Substitutions in an antibody Fv modelled against an Alphabaculovirus endonuclease

Target, an Alphabaculovirus endonuclease (possibly a single domain): MRHQSLYALYIIKTASRQYYTGISKNISQRFRQHQSGRGAKFLRSKTDLQLVYCSQNILCLGCALRVERRLKKRPISFKLKLIDRLINLEQLISFDCERNLCRK

Starting Fv: VH: QVQLVQSGGGVVQPGRSLKLSCLASGYTDTDYWMNWVKQRPGRGLEWIGRIHVKYGYTHYNQDFKDRFTISRDKSKNTLYLQMNSLRPEDTAVYYCARSFAMYFTDWGQGTLVTVSS VL: DIQMTQSPSTLSASVGDRVTITCKASENVTYFMSWYQQKPGKAPKLLIYGLSFLHTGVPSRFSGSGSGTDFTLTISSLQPDDFATYYCGQNITIPMTFGQGTKVEVK

Predicted structure:
Amino acid sequence: MRHQSLYALYIIKTASRQYYTGISKNISQRFRQHQSGRGAKFLRSKTDLQLVYCSQNILCLGCALRVERRLKKRPISFKLKLIDRLINLEQLISFDCERNLCRK
Amino acid sequence: QVQLVQSGGGVVQPGRSLKLSCLASGYTDTDYWMNWVKQRPGRGLEWIGRIHVKYGYTHYNQDFKDRFTISRDKSKNTLYLQMNSLRPEDTAVYYCARSFAMYFTDWGQGTLVTVSS
Amino acid sequence: DIQMTQSPSTLSASVGDRVTITCKASENVTYFMSWYQQKPGKAPKLLIYGLSFLHTGVPSRFSGSGSGTDFTLTISSLQPDDFATYYCGQNITIPMTFGQGTKVEVK
Repeated sequence: MRHQSLYALYIIKTASRQYYTGISKNISQRFRQHQSGRGAKFLRSKTDLQLVYCSQNILCLGCALRVERRLKKRPISFKLKLIDRLINLEQLISFDCERNLCRK
Repeated sequence: QVQLVQSGGGVVQPGRSLKLSCLASGYTDTDYWMNWVKQRPGRGLEWIGRIHVKYGYTHYNQDFKDRFTISRDKSKNTLYLQMNSLRPEDTAVYYCARSFAMYFTDWGQGTLVTVSS
Repeated sequence: DIQMTQSPSTLSASVGDRVTITCKASENVTYFMSWYQQKPGKAPKLLIYGLSFLHTGVPSRFSGSGSGTDFTLTISSLQPDDFATYYCGQNITIPMTFGQGTKVEVK
């Protein structure tokens, strides 16, 4: 039986108030990669990165990719609502995980 | 830079009311939360609740919801805590604090409230 | 509500000591742990957010670590300015909750 590694969605704020959306199974490791310039191209030249949102590790890869894509298309004002807990992750996706791989 | 200056504390008898104030300065917009936090003598920190300065949304710790009300006056840049039906266990220092991403990044100096007969 | 339990309640230490404070959450709070420092008569100050990330201006002798429900604040070499009370706090859910505090005092 294969163990299911689950993803969390996260948001990083830059010093210039830009907001980066990502997914990862290990956010501590991924954030350190971003800080060291070995992560996403968008973040490579940025300093003072701050992790401002992280979900629990509850998403299967398919649902994580869907949430990431939907959030990346949203304006910063929408991301701020998620950061402030004015809305929750379920409002970005249906929890109809087609394979029942997400953890509730 | 944000500065939070508090006022309105004092000594009161049980059953009475007090209104605490927190004057904020040094910010250019209202898209953030202001919080109230209680600290009894020799005890830890207890979150009371918060208000969104722009939208007026409130969230409360249920332990305080029935007697404490958070409000703000945008024109005066002032946050309020209305405390009713005060009890001896409400004796504490009360802090206002600004939050972003639910972290308390800026704190007022604290206001002492003493409830004794 | 998520309960936060700190240990020890009081810790006697000397300048130069390595100091370790632990915090246990009643539920998994993942990366949404914060540490605050409070000196007598003063408001708390944010030290660490997101489990292990230093707030702006915090000296590098402070570090945070842990996972899930068990968390640690470490001061690698205690300085005179570090005698204070330390609080952990979870900020994943409302109501936001804090540990009861750990006082670090002169030995």

The site combines helical residues (I27, S28, F31, R32, L80, I83, D84), strand residues (K13, R17, Y19, Q50, L51, V52, C54) and loop residues (Q56, N57, R85, L86). Target residues carry no prefix, whereas H: and L: mark the heavy and light chains, each numbered sequentially rather than by an antibody scheme. All structures and binding outcomes are computed predictions, and none has experimental support. Each trial modifies, and is compared with, the best design so far, termed the reference.

1. H:Y57N is a probable wash for binding to the target. In CDR-H2, the tyrosine ring rests against L86, which the shorter, polar asparagine only grazes. This hydrophobic contact appears to contribute little, and the starting design remains the reference.

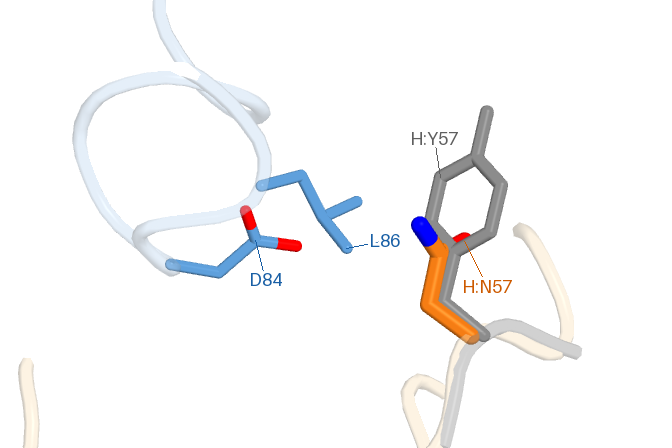
H:Y57N near target D84 and L86, with the old binder laid onto the new pose; the old side chain is gray, the new one orange and the target blue. Throughout, dashed lines are the polar contacts of just the one model drawn; the description keeps to bonds found in a majority of the models.

2. For the H:R50D and L:Y49W variant, the interface is predicted to bind worse. In the reference, H:R50 of CDR-H2 hydrogen-bonds to the backbone of D84, and the framework residue L:Y49 lies against Q50. Neither replacement is placed confidently. Aspartate would remove a donor and bring negative charge toward an acidic residue, while tryptophan needs more room, but their effects cannot be separated.

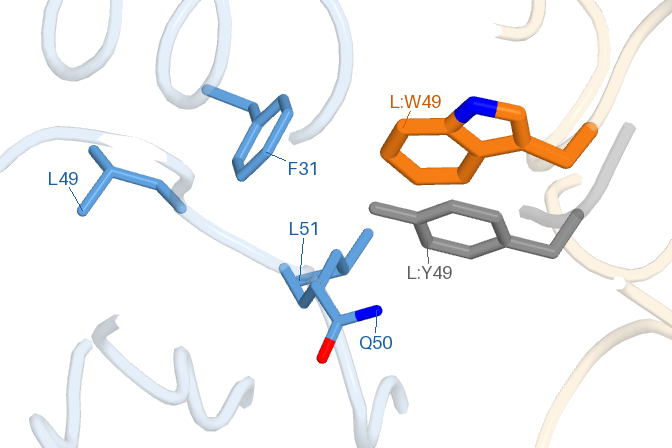
L:Y49W with target F31, L49, Q50 and L51.

3. The verdict on L:Y49W with L:S52R is reduced predicted binding. The tyrosine's contact with Q50 gives way to an uncertain tryptophan position. The arginine, replacing a CDR-L2 serine with no steady contact, is equally unresolved. Tryptophan is common to both weakened variants, which casts suspicion on it, although arginine might also be repelled by the nearby target R32.

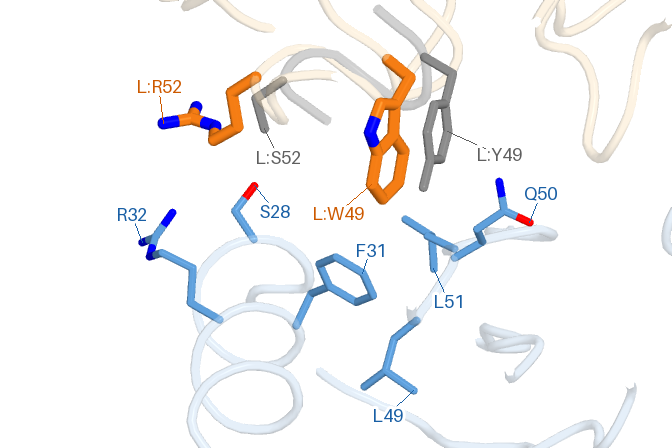
L:Y49W and L:S52R with target S28, F31, R32, Q50 and L51.

4. When it comes to L:S52E, predicted binding stays about where it was. The serine has no lasting partner, and the glutamate has no reliable placement. An acid could in principle pair with R32, but the model offers no evidence of such a salt bridge.

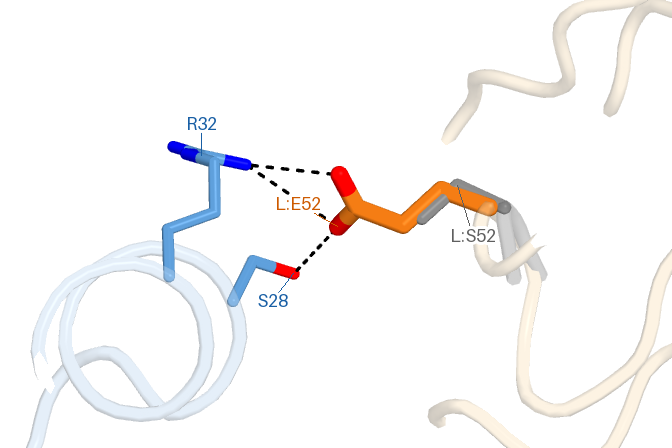
L:S52E with target S28 and R32.

5. L:Y31Q probably makes little difference to binding. The CDR-L1 tyrosine lies against I27 and C54, whereas glutamine merely brushes these residues and S28. The neighboring L:T30 gains contact with Q56, which may offset the loss of the aromatic surface.

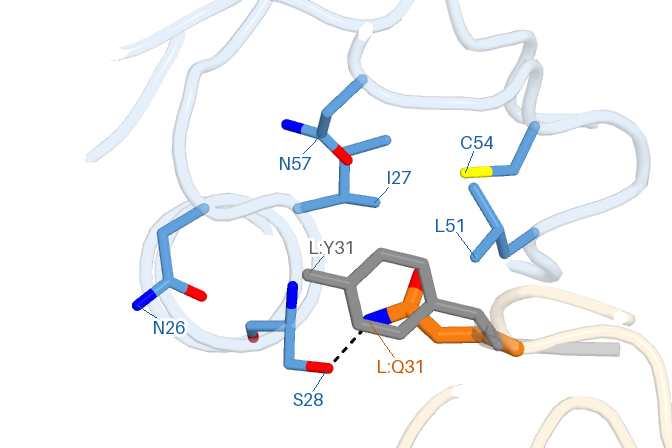
L:Y31Q with target I27, S28, C54 and N57.

6. For the L:Y31S variant, the interface is expected to bind no differently. Serine is too small to reproduce the ring's coverage of I27 and C54, and its position is uncertain. That so large a truncation is tolerated suggests that the starting interface depends little on this side chain.

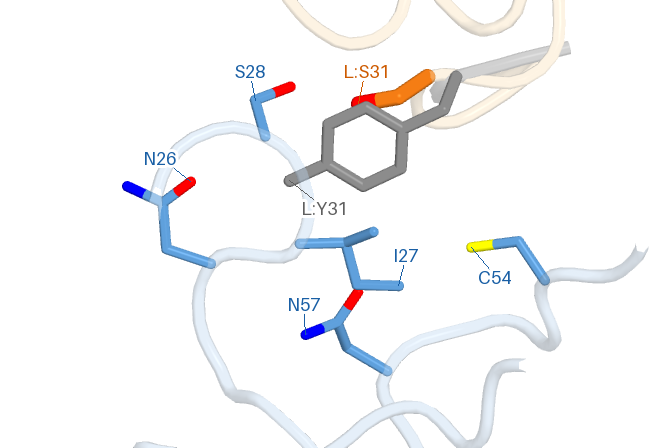
L:Y31S with target I27, S28, C54 and N57.

7. The verdict on H:A101W with L:F32Y is essentially unchanged predicted binding. In the reference, the CDR-H3 alanine sits against V52, and the CDR-L1 phenylalanine against Y53 and C54. One substitution adds considerable bulk and the other a hydroxyl, but neither residue is modelled with confidence. The result could reflect either neutral changes or opposing ones.

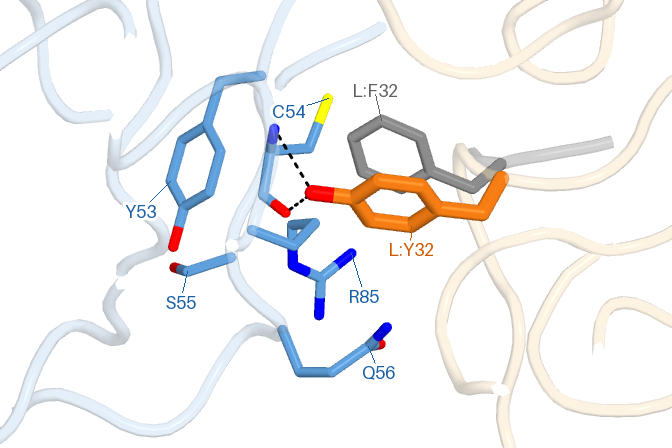
L:F32Y with target Y53, C54, Q56 and R85.

8. With L:F53M, computed binding stays much as it was. The CDR-L2 phenylalanine covers a hydrophobic patch formed by F31 and L51. Methionine keeps the contact with F31 and gives up L51, so a flexible nonpolar side chain seems an adequate substitute for the ring.

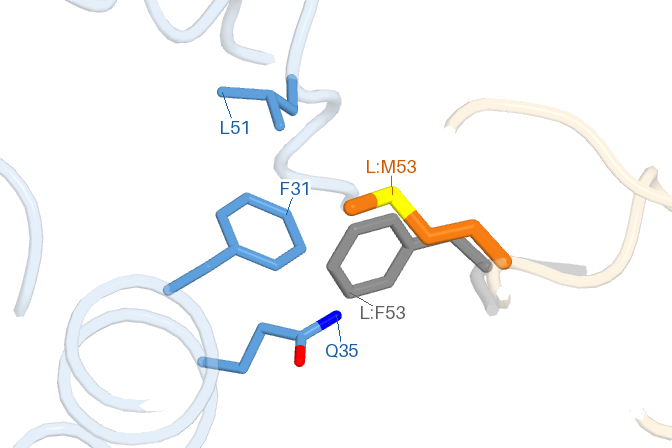
L:F53M with target F31, Q35 and L51.

9. L:S52N is a probable wash at the interface. Asparagine can donate and accept hydrogen bonds, but it finds no well-defined position where serine already lacked a steady contact. Neither a neutral amide nor an acid appears to add anything here.

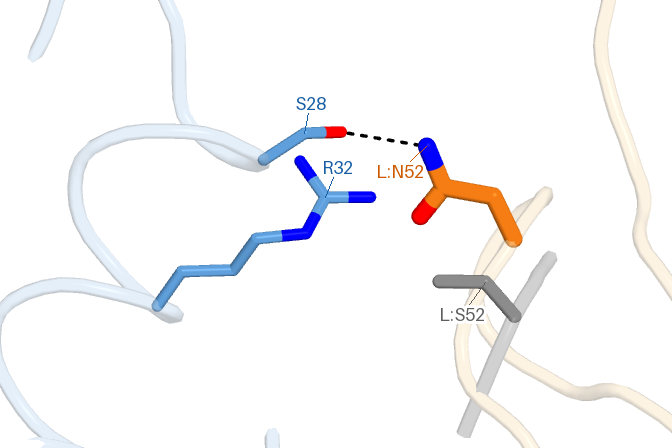
L:S52N with target S28 and R32.

10. For the L:Y31N variant, the interface is predicted to bind about as well as before. Asparagine loses the contacts with I27 and C54 and forms no stable replacement. Elsewhere, H:D29 meets R17 and L:T30 meets Q56, possibly in compensation. Glutamine, serine and asparagine are thus all tolerated, and the starting design is still the reference.

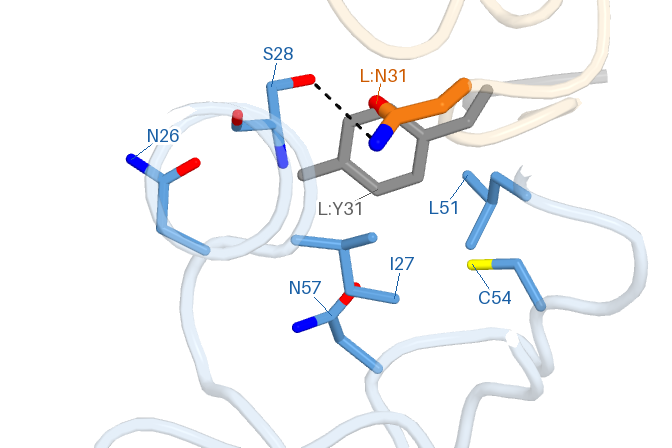
L:Y31N with target I27, S28, C54 and N57.

11. The verdict on L:F32Y alone is greatly improved predicted binding. Phenylalanine only rests against Y53 and C54, whereas tyrosine hydrogen-bonds to the backbone of C54, plausibly anchoring CDR-L1 to the target strand. The wider interface also shifts: H:D31 reaches L80, H:F100 reaches I83 and H:M102 moves from R85 to V52, while the hydrogen bonds from H:R50 to D84 and from L:N28 to Q56 disappear. By comparison, H:A101W appears to cancel this benefit in trial 7, perhaps by crowding V52. The L:F32Y variant becomes the reference.

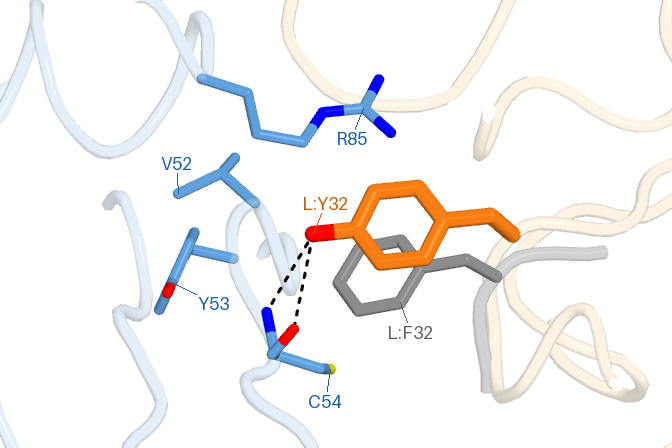
L:F32Y with target V52, Y53, C54 and R85.

12. When it comes to L:Y32A, predicted binding gets far worse. Alanine has no side-chain group able to bond to the C54 backbone, and its placement is uncertain. The loss supports a role for that bond, although the ring is removed along with the hydroxyl.

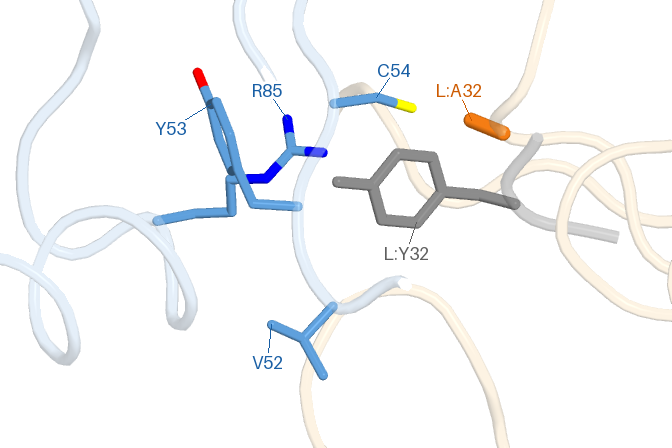
L:Y32A with target V52, Y53, C54 and R85.

13. H:A101Y with L:N91R is a probable large impairment of binding. The alanine contacts V52, the CDR-L3 asparagine has no steady partner, and neither replacement is reliably positioned. Crowding at H:101 would agree with trial 7, but a long, positive arginine in the loop facing R85 could be equally responsible.

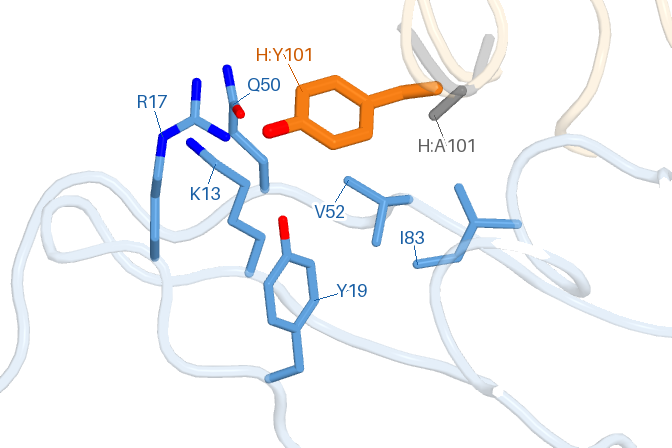
H:A101Y with target K13, Y19, V52 and I83.

14. For the L:Y32Q variant, the interface is predicted to bind far worse. The tyrosine's bond to C54 is replaced by a glutamine with no dependable pose. Since glutamine can also form hydrogen bonds, polarity alone seems insufficient, and the geometry of the side chain probably matters.

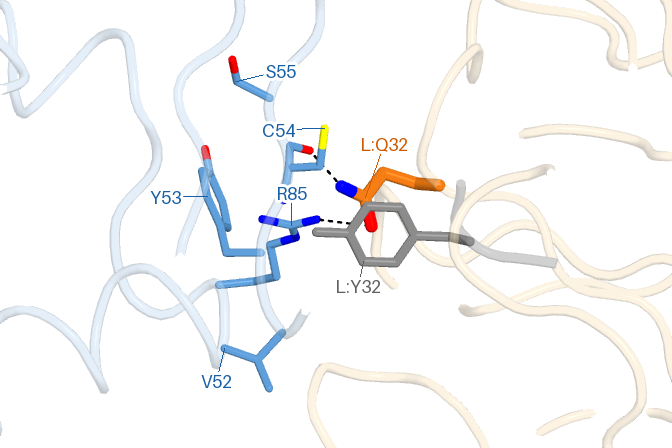
L:Y32Q with target V52, Y53, C54 and R85.

15. The verdict on H:W33I is reduced predicted binding. The CDR-H1 tryptophan hydrogen-bonds to D84 and lies against both D84 and L86, while isoleucine makes only marginal contact with D84. The indole combines a broad surface with an NH donor, and a branched aliphatic side chain presumably replaces neither.

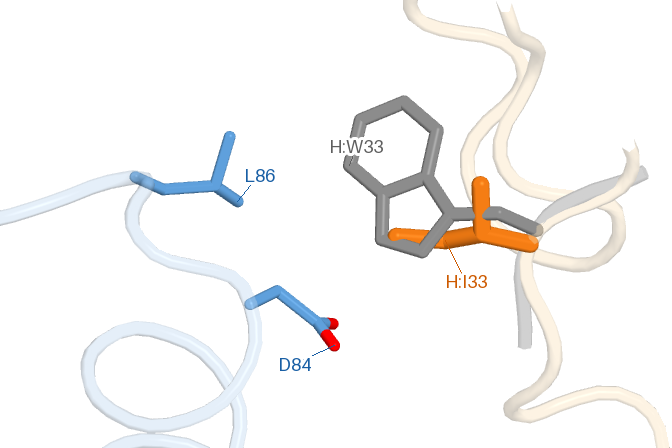
H:W33I with target D84 and L86.

16. With H:T105E, predicted binding gets better. Neither threonine nor glutamate holds a steady target contact at this CDR-H3 position, so direct contacts do not explain the gain. L:Y49, however, now lies against L51 and hydrogen-bonds to its backbone, which suggests an indirect adjustment of the interface. H:T105E is carried forward in the reference alongside L:F32Y.

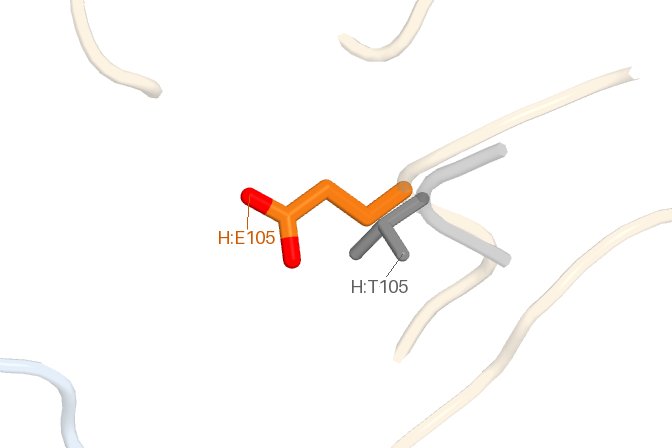
H:T105E, with no target residue close enough to be drawn.

17. L:Y32N with L:I92Q is a probable improvement in binding. Asparagine retains the hydrogen bond to the C54 backbone but gives up the ring's packing against C54 and R85. In CDR-L3, isoleucine only skims R85, whereas glutamine lies against Q56, hydrogen-bonds to it, and bonds to R85 through its own backbone. H:R50 regains the D84 backbone, H:M102 returns to R85 and H:Y103 bonds to the L51 backbone. The contacts of H:D31 with L80 and H:M102 with L51 are lost, as is the bond from H:H52 to D84. Neither substitution can be credited alone, but a ring at L:32 seems dispensable in this setting, where the C54 bond survives. Both are retained.

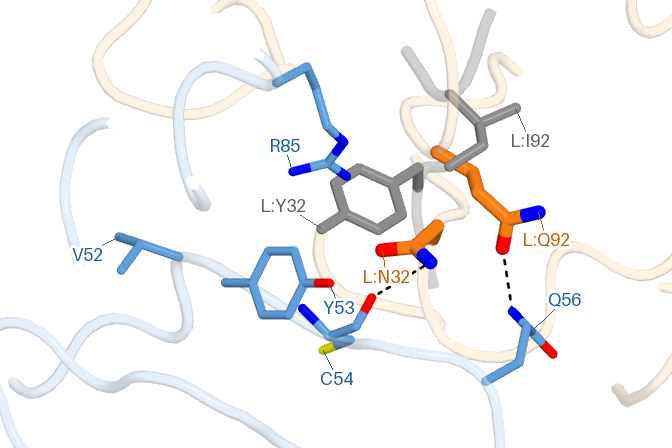
L:Y32N and L:I92Q with target Y53, C54, Q56 and R85.

The best design overall is that of trial 17, which differs from the start by H:T105E, L:F32N and L:I92Q. It is predicted to bind far better than the starting Fv, and its interface is modelled with confidence.

Final Fv: VH: QVQLVQSGGGVVQPGRSLKLSCLASGYTDTDYWMNWVKQRPGRGLEWIGRIHVKYGYTHYNQDFKDRFTISRDKSKNTLYLQMNSLRPEDTAVYYCARSFAMYFEDWGQGTLVTVSS VL: DIQMTQSPSTLSASVGDRVTITCKASENVTYNMSWYQQKPGKAPKLLIYGLSFLHTGVPSRFSGSGSGTDFTLTISSLQPDDFATYYCGQNQTIPMTFGQGTKVEVK

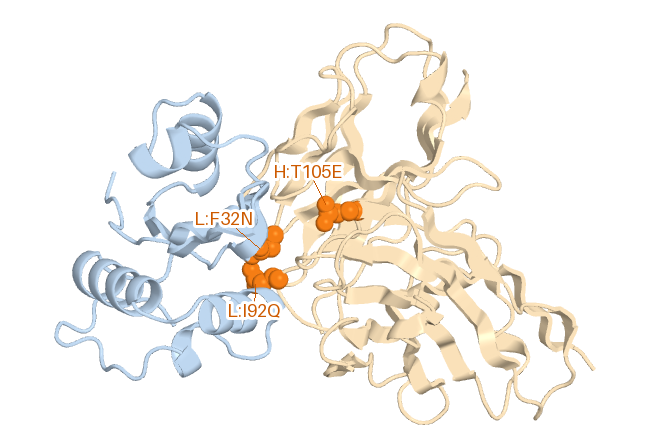
The whole final complex, with the target pale blue, the binder pale orange and the side chains that differ from the start as orange spheres.

The predictions favor a binder that forms hydrogen bonds along the target segment from Q50 to Q56. The clearest requirement is a side chain at L:32 that reaches the C54 backbone: tyrosine serves, as does asparagine when accompanied by glutamine at L:92, which engages Q56. Glutamate is favored at H:105, and in the final model it bonds to Q50, as does H:Y103. Around D84, the preference is for tryptophan at H:33, with H:R50 supplying a backbone bond.

The remaining support is read from the final model rather than from substitutions. H:F100 provides a large hydrophobic surface against K13, Y19, V52, L80 and I83, while the acidic H:D29 and H:D31 form salt bridges with R17, despite the like charge of H:R98 nearby. L:F53 covers F31 and L51, although methionine is tolerated there in the starting design. H:57, L:31 and L:52 also accept small or polar replacements in that background, but all contact the target in the final model, so their tolerance may not carry over.

The predictions disfavor alanine or glutamine at L:32, isoleucine at H:33 and a large aromatic residue at H:101, where alanine fits against V52. L:Y49W, H:R50D, L:S52R and L:N91R also warrant caution, although each appears only in a pair and its individual effect is unresolved.